# Substitutions in a minibinder against a Rhodococcus glycosyltransferase

The target is a putative glycosyltransferase from Rhodococcus, and the site is a helical surface near the C-terminal end of the chain shown, where arginines flank a strip of leucine and valine side chains.

Target sequence: MTRPKLSVVIPAYNNAPYIEATVESVLGQDFGDFELIVADHSSTDGTADLLGKYAGDRRVTLLSTPAGGGAPRNWQRVTAEATGEYVKLVCGDDLLYPGALAAQVAALDAHPSAVAVASRRDILDARGTKMIGGRGLQGLSGLVPGEEAIRRTVRLGTNVFGEPMCVTMRRDALERAGGWDGRFPYLIDMASYTKVLFHGDLYALRQVVGGFRVSAGQWSVALVADQARQAKAYHRWVAGQLPGGLRAADVWQGNRRAELAALQRRVFYTVFRSRLSPP

Starting binder, 91 residues: MIEINSEDEFYQLMAFLLIEYKKNGGRDELASVMFQLEKMFKKGKRKISLEEAFEILENEPSDDYEYFKKIIKKAFEKFEKYKEKQEAKKQ

Co-folded model of the target and the binder:
């Protein structure tokens, strides 16, 4: 009747080149008290077939998600099966480094007021080679009030918490927040962390816990122009959610920084195009 | 006057400006130059002069226009050296 300490959940979609490395990076962790739940979102590239070899692992549950609904549907579907005290979402093309799970679980155990732990990651090209090291948590370290962490990410105009593989949350806090929030399709992670952080503190663990692959995939490339608009909409939404609101100067600065981040993505994708294509 | 022969070349110029933007604490003066140059490029402009970049800068409030003109000039000079290396590879 004892629930696992941690649920690791993987929403997989057309990840055939990467999914085995991702799953192996989770199964190979030195922390053992976890369940792994993987939901294939009607992939068409052989992802589900590759996942089949893990069906015999006692820690692994394999699920299918019917087509449609985008990332929010699969993220919520795979997360709804989680039973652990903590929950961590890992995308099907990310890599966890050794020690990542143990470190984040220990941080949450040591800090009962924290509802989430966030860490830094490397940015990898499509071949898995590091392009940028140790990104994230700008200006954050240790135990931080949730509201202060939210104000920080707004002011900087970027997701300071990182992609989901950077973050582990208390499962009950994510449930109280209403689960993954898809109202900003490019910011599902950041909007959802924001709602979780209304319920407690962030622990900013500056350890690098994994690698985030950047590719010319349709999810990130096709909608680059819309990213700044969604970030600015997110800032307006936060201003309506926080009891004291947001200072107009912070919203203005955050909005300009979001526009600049979109420009930086256009530069990055264009200049490093050959490294973002699969071999 | 520099000539931008491709989208890749334009965003290489932007990369040099972004380096200076970060080195100088994320100043609005430099951000405005980058935004306006990108707008001009997207509208089809392919020849960009330092004078045009300085005009954009001068439309922003600043306490040291000469300092930022030097920074913009440095980025343009690095871009010209980049282009020279690319042309030499074709020889």
């Amino acid at each position: 009747m004892t629930r696992p300490k941690l649920s690791v959940v993987i929403p997989a979609y057309n990840n055939a080149p990467y999914i085995e490395a991702t799953v192996e990076s989770v199964l190979g962790q030195d922390f053992g008290d976890f369940e792994l739940i993987v939901a294939d979102h009607s992939s068409t590239d052989g992802t589900a077939d590759l996942l089949g070899k893990y069906a015999g692992d006692r820690r692994v549950t394999l699920l299918s998600t019917p087509a449609g609904g985008g990332a929010p549907r699969n993220w919520q579907r795979v997360t709804a099966e989680a039973t652990g005290e903590y929950v961590k979402l890992v995308c099907g093309d990310d890599l966890l480094y050794p020690g990542a799970l143990a470190a984040q679980v220990a941080a949450l155990d040591a800090h009962p007021s924290a509802v989430a732990v966030a860490s830094r990651r490397d940015i990898l090209d499509a071949r898995g080679t590091k392009m940028i090291g140790g990104r994230g948590l700008q200006g954050l370290s240790g135990l931080v009030p949730g509201e202060e962490a939210i104000r920080r990410t707004v002011r900087l105009g970027t997701n300071v918490f990182g992609e989901p593989m950077c973050v582990t949350m208390r499962r009950d806090a994510l449930e109280r927040a209403g689960g993954w929030d898809g109202r900003f399709p490019y910011l599902i992670d950041m909007a959802s962390y924001t709602k979780v952080l209304f319920h407690g503190d962030l622990y900013a663990l500056r350890q690098v816990v994994g690698g985030f692959r950047v590719s010319a995939g349709q999810w990130s490339v096709a909608l680059v122009a819309d990213q700044a608009r969604q970030a600015k909409a997110y800032h307006r939404w936060v201003a309506g959610q926080l009891p004291g609101g947001l200072r107009a100067a912070d919203v203005w600065q955050g909005n300009r920084r979001a526009e600049l981040a979109a420009l930086q993505r256009r530069v990055f994708y264009t200049v490093f195009r050959s490294r973002l294509s699969p071999p | 006057m520099i000539e931008i022969n491709s989208e890749d070349e334009f965003y290489q110029l932007m990369a040099f400006l972004l380096i200076e933007y970060k080195k100088n604490g994320g100043r609005d003066e430099l951000a405005s130059v980058m935004f306006q140059l990108e707008k001009m490029f997207k509208k089809g402009k392919r020849k960009i002069s330092l004078e045009e970049a300085f005009e954009i800068l001068e439309n922003e409030p600043s306490d040291d226009y000469e300092y930022f003109k030097k920074i913009i000039k440095k980025a343009f000079e690095k871009f010209e050296k980049y282009k020279e290396k690319q042309e030499a590879k074709k020889q």

All structures and binding outcomes here come from computational prediction, and none has been measured at the bench.

The binder presents its first two helices to the site. From helix 1, Tyr11, Leu18 and Tyr21 lie along the target between Leu260 and Thr270. From helix 2, Met34 meets the target's Leu263, and Phe35 its Glu259 and Leu260. The binder's Asp8, Asp28 and Glu38 form salt bridges with the target's Arg273, Arg256 and Arg266, respectively. Throughout, residues numbered above 250 belong to the target and the others to the binder. Each step makes a substitution in the incumbent, the best design up to that point.

## Step 1: D28E

Carrying D28E, the binder is unchanged in predicted binding relative to the starting design. Asp28, on helix 2, pairs with the target's Arg256, and glutamate makes the same salt bridge. Both side chains are flexible enough that the extra methylene is probably easy to absorb. Asp28 stays.

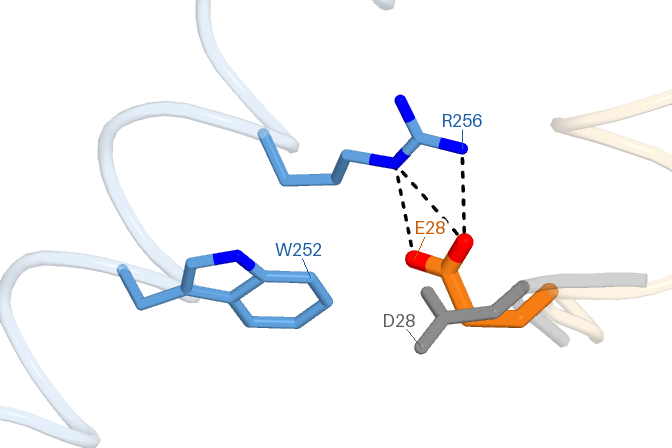
D28E beside the target's Trp252 and Arg256, with the old side chain in gray, the new one in orange and target residues in blue. Throughout, dashed lines are the polar contacts of just the one model drawn; some don't hold up in repeat predictions, and the text doesn't count them.

## Step 2: D63E

Predicted binding remains comparable after D63E. This loop position makes no lasting contact with the target as either acid, so the interface has little reason to respond. The substitution is not kept.

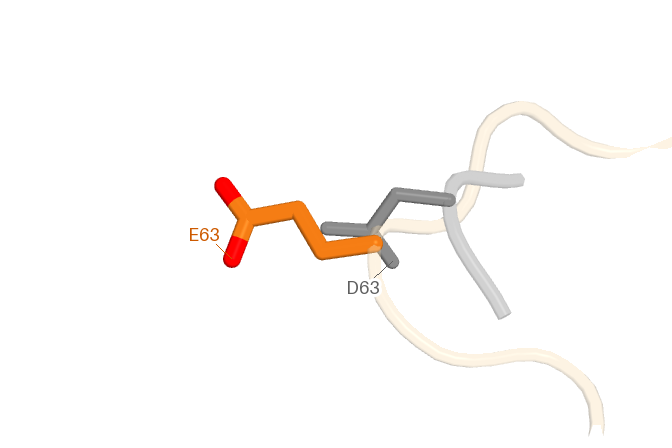
D63E, with no target residue near enough to draw.

## Step 3: A31M

When you put A31M into the binder, its predicted affinity rises. Ala31, on helix 2, only grazes the target's Arg256, whereas methionine packs against both Arg256 and Leu260. The long, flexible side chain seems to fill space that a methyl group leaves empty, and the aliphatic stem of an arginine makes a reasonable partner for it. The design improves even though Asp28 loses its salt bridge to Arg256. This variant becomes the incumbent.

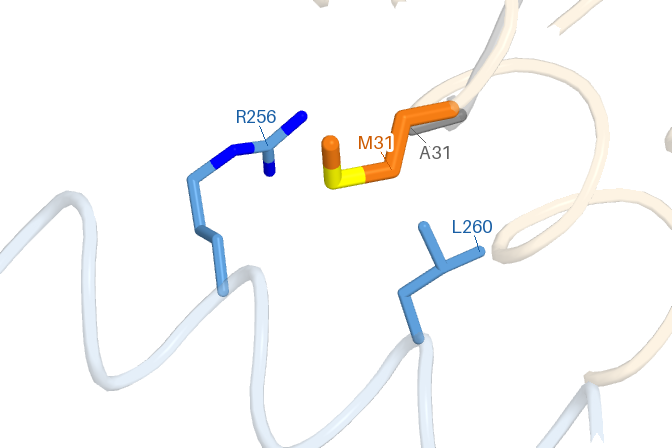
A31M with the target's Arg256 and Leu260.

## Step 4: E38Y

The E38Y variant is predicted to be a far weaker binder than the incumbent. Glu38, on helix 2, forms a salt bridge with the target's Arg266. With tyrosine there, the complex cannot be modelled with confidence, so there are no new contacts to interpret. The substitution removes a charge and adds a bulky ring, and this step alone cannot separate those effects. Glu38 is retained.

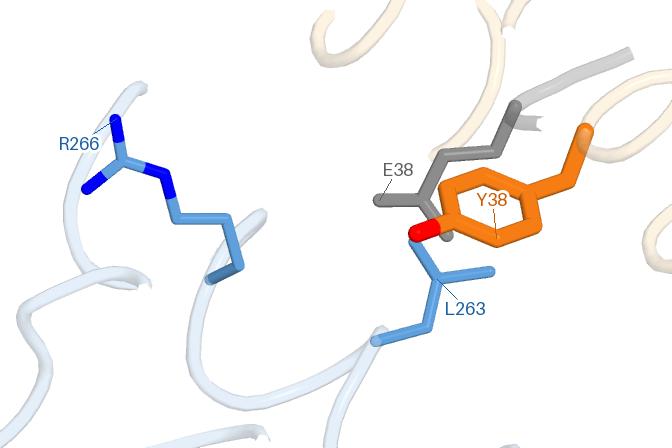
E38Y with the target's Leu263 and Arg266.

## Step 5: D28R

Once D28R is introduced, the binder becomes weaker in the prediction. In the incumbent, Asp28 only brushes the target's Arg256, and arginine does the same, so the contacts do not account for the loss. Electrostatics may: a positive charge replaces a negative one beside a target arginine, which would also fit the tolerance of glutamate here. The variant is dropped.

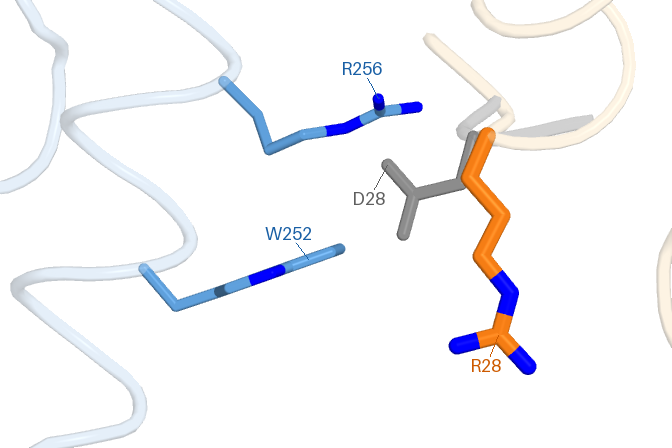
D28R with the target's Trp252 and Arg256.

## Step 6: L18Y

With L18Y, the binder is severely impaired in modelled binding. Leu18, on helix 1, rests against the target's Gln264 and Val267. Tyrosine still packs against Gln264 and adds a hydrogen bond to it, but loses Val267. I would infer that the long, rigid ring fits poorly where the branched leucine sits, and that a hydrogen bond is little compensation for that fit. Leu18 stays.

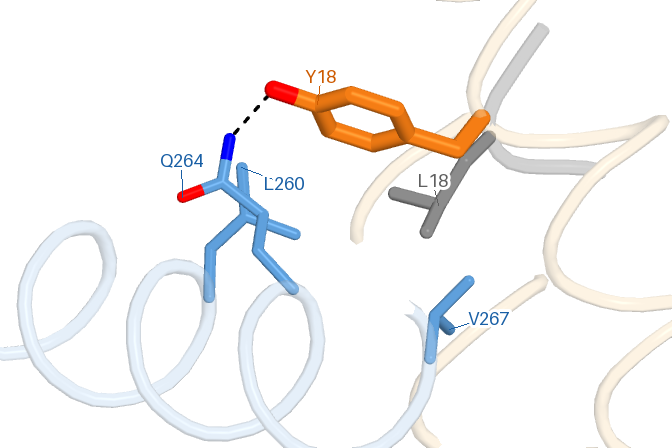
L18Y with the target's Leu260, Gln264 and Val267.

## Step 7: E38Q

Binding after E38Q is computed to be about level with the incumbent's. Glutamine gives up the salt bridge to the target's Arg266 and makes only glancing contact with Leu263, while the binder's Glu7 takes over the pairing with Arg266. The charge at position 38 thus looks dispensable, at least when another acid can step in. That suggests tyrosine's trouble was mainly its bulk or shape. The incumbent stands.

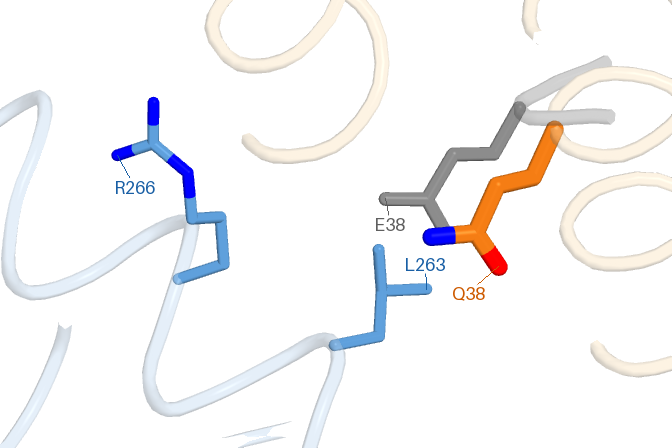
E38Q with the target's Leu263 and Arg266.

## Step 8: Y11F

Put Y11F into the binder and predicted affinity falls. On helix 1, phenylalanine covers the same target residues as tyrosine: Leu263, Arg266, Val267 and Thr270. The differences lie elsewhere. Asp8 no longer packs against Thr270, Met34 shifts from Leu263 to Leu260, and Asp28 gains a hydrogen bond to Gln253. Perhaps the hydroxyl helps seat the binder beside these polar residues, though the ring's own contacts do not show why it matters. Tyr11 is kept.

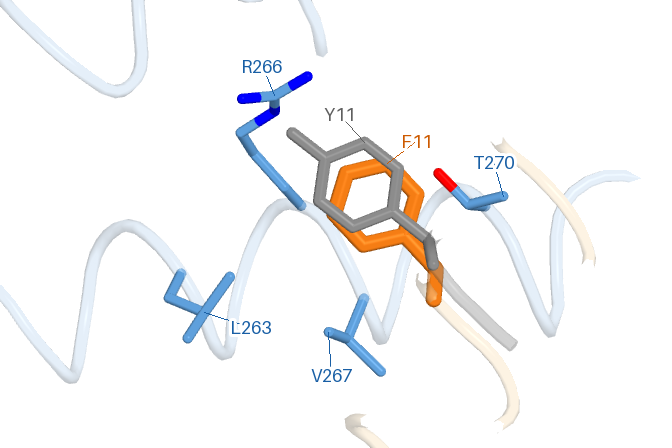
Y11F with the target's Leu263, Arg266, Val267 and Thr270.

## Step 9: S32Q

The S32Q variant is predicted to be neither stronger nor weaker than the incumbent. Ser32, on helix 2, hydrogen-bonds to the target's Arg256, and so does glutamine. A hydroxyl and an amide can each accept a hydrogen bond from arginine, and the difference in length appears unimportant. Serine remains.

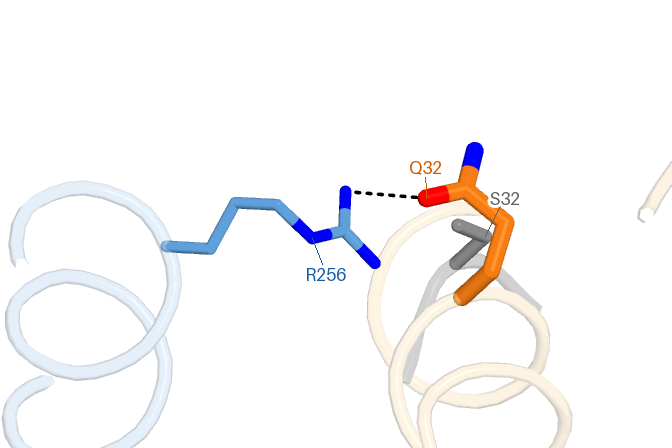
S32Q with the target's Arg256.

## Step 10: F35L

Once F35L is introduced, the model gives a tighter binder. Leucine, on helix 2, packs against the target's Glu259 and Leu260 just as phenylalanine does, but the surrounding contacts change. Leu18 now reaches Leu263, Met31 adds Arg257, and Asp28 hydrogen-bonds to Gln253, while Met34 leaves Leu263. A plausible reading is that removing the ring lets both binder helices settle better against the target. This variant, carrying A31M/F35L, is the new incumbent.

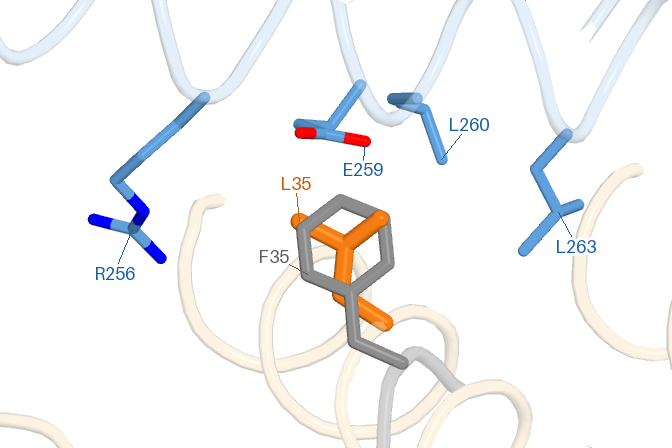
F35L with the target's Arg256, Glu259, Leu260 and Leu263.

## Step 11: K42L

Carrying K42L, the binder is essentially unchanged in predicted binding. Lys42, on helix 2, puts a positive charge near the target's Arg266. Leucine removes that charge but finds no consistent contact of its own. Any repulsion is presumably mild, as it often is between mobile side chains in water. The substitution is not adopted.

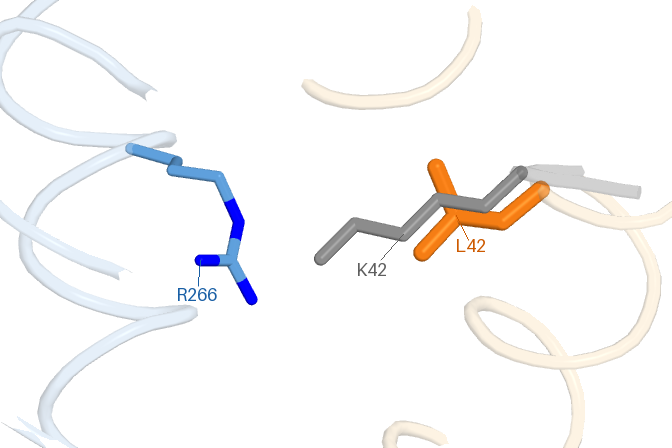
K42L with the target's Arg266.

## Step 12: D28E

Predicted binding stays comparable when D28E is tried on the A31M/F35L background. Glutamate keeps aspartate's hydrogen bond to the target's Gln253 and adds a salt bridge to Arg256. However, Glu60, in a binder loop, loses its own salt bridge to that arginine. The target seems simply to trade one acidic partner for another, and Asp28 stays.

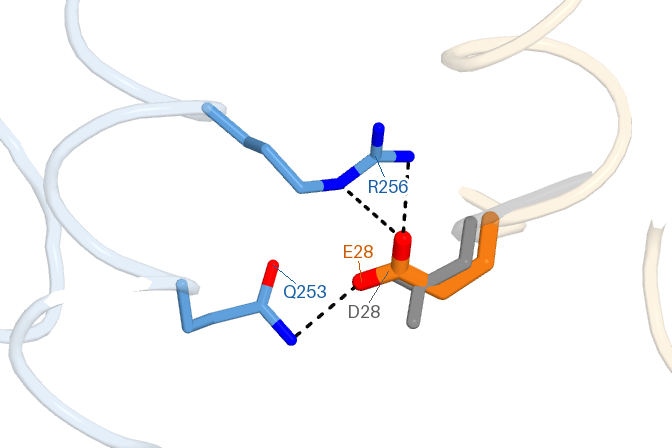
D28E with the target's Gln253 and Arg256.

## Step 13: K85E

When you put K85E into the binder, expected affinity holds. Position 85 is on helix 4, and neither lysine nor glutamate engages the target in any steady way. A charge reversal outside the interface appears to matter little here, and it is not carried forward.

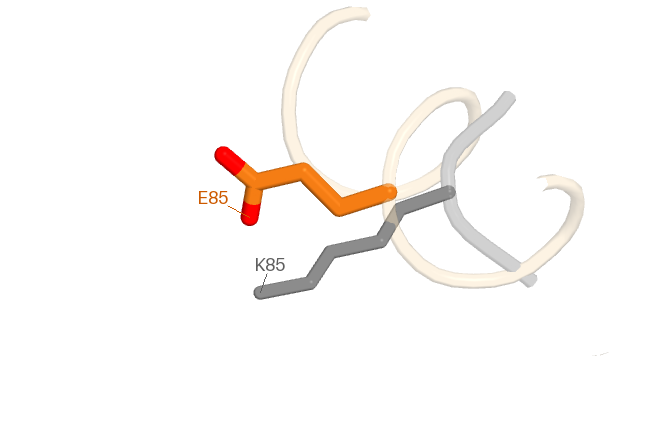
K85E, with no target residue close enough to be shown.

## Step 14: L35V

The L35V variant is modelled as binding about as well as the incumbent. Valine still packs against the target's Glu259 and Leu260, although Leu18 loses its contact with Leu263. Since valine matches leucine without that contact, the advantage over phenylalanine more likely comes from having a smaller aliphatic side chain at 35 than from Leu18 reaching Leu263. Leu35 is retained.

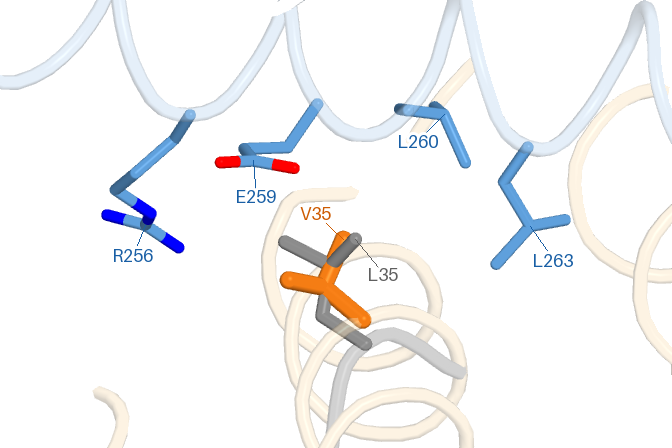
L35V with the target's Arg256, Glu259, Leu260 and Leu263.

## Step 15: M34V

With M34V introduced, the binder is neither tighter nor weaker in the prediction. Met34, on helix 2, leans on the target's Leu260 in the incumbent, while valine leans on Leu263. One hydrophobic contact replaces another, apparently of similar worth. Methionine stays.

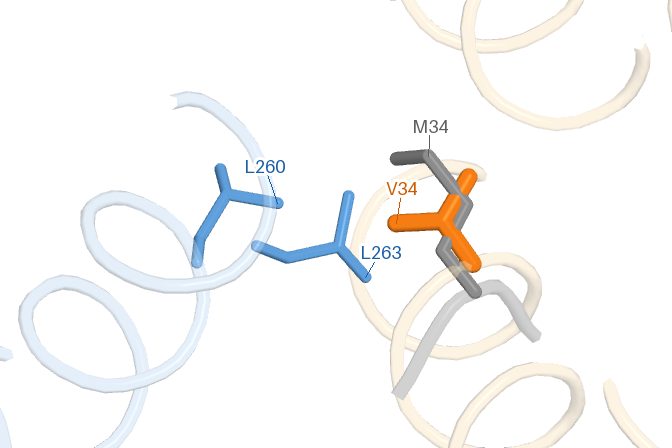
M34V with the target's Leu260 and Leu263.

## Step 16: A15R

Carrying A15R, the binder shows no real change in computed binding. Ala15, on helix 1, is at the edge of contact with the target's Val267 and Val271, and arginine packs against both. Its aliphatic stem suits the valines, but bringing a positive charge to an arginine-rich surface may offset the benefit. The incumbent keeps Ala15.

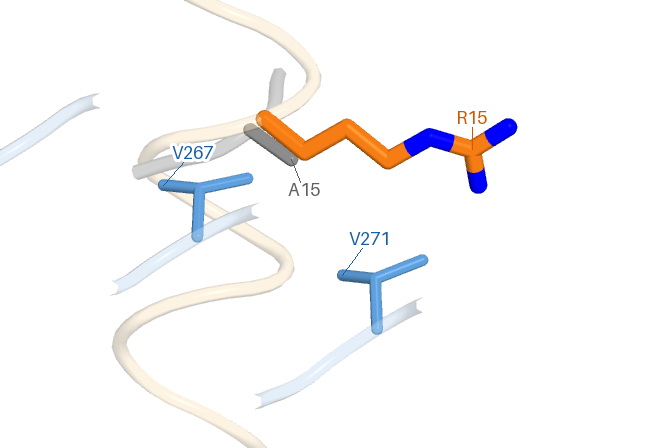
A15R with the target's Val267 and Val271.

## The final design

The best design overall carries A31M/F35L. It is predicted to bind far better than the starting design, and its interface is modelled with confidence.

Final sequence: MIEINSEDEFYQLMAFLLIEYKKNGGRDELMSVMLQLEKMFKKGKRKISLEEAFEILENEPSDDYEYFKKIIKKAFEKFEKYKEKQEAKKQ

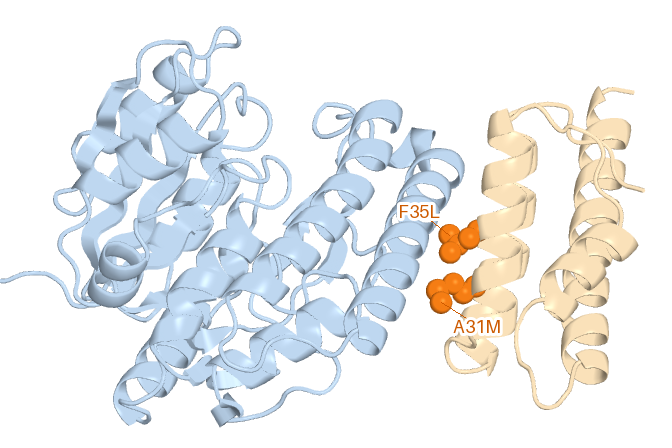
The whole final complex, with the target in pale blue, the binder in pale orange and the side chains that differ from the start as orange spheres.

## What this target wants from a binder

The predictions favor well-fitted nonpolar packing along the target's Leu260, Leu263 and Val267. On binder helix 1, they favor leucine at 18 and tyrosine at 11, whose hydroxyl hydrogen-bonds to Arg266 in the final model. Met14 and Tyr21 extend that packing, though neither was varied. On helix 2, they favor a long, flexible hydrophobic residue such as methionine at 31, against Arg256, Arg257 and Leu260, and a modest aliphatic one at 35, either leucine or valine. Position 34 accepts methionine or valine.

The polar rim looks more forgiving: aspartate or glutamate serves at 28, serine or glutamine at 32, and glutamate or glutamine at 38. The binder's Asp8, Glu38 and Glu60 pair with target arginines in the final model, but acids can stand in for one another at Arg256 and Arg266, so a new salt bridge need not improve the design.

The predictions argue most strongly against tyrosine at 18 or 38. They also disfavor phenylalanine at 35, losing the hydroxyl at 11, and placing an arginine at 28 beside the target's Arg256.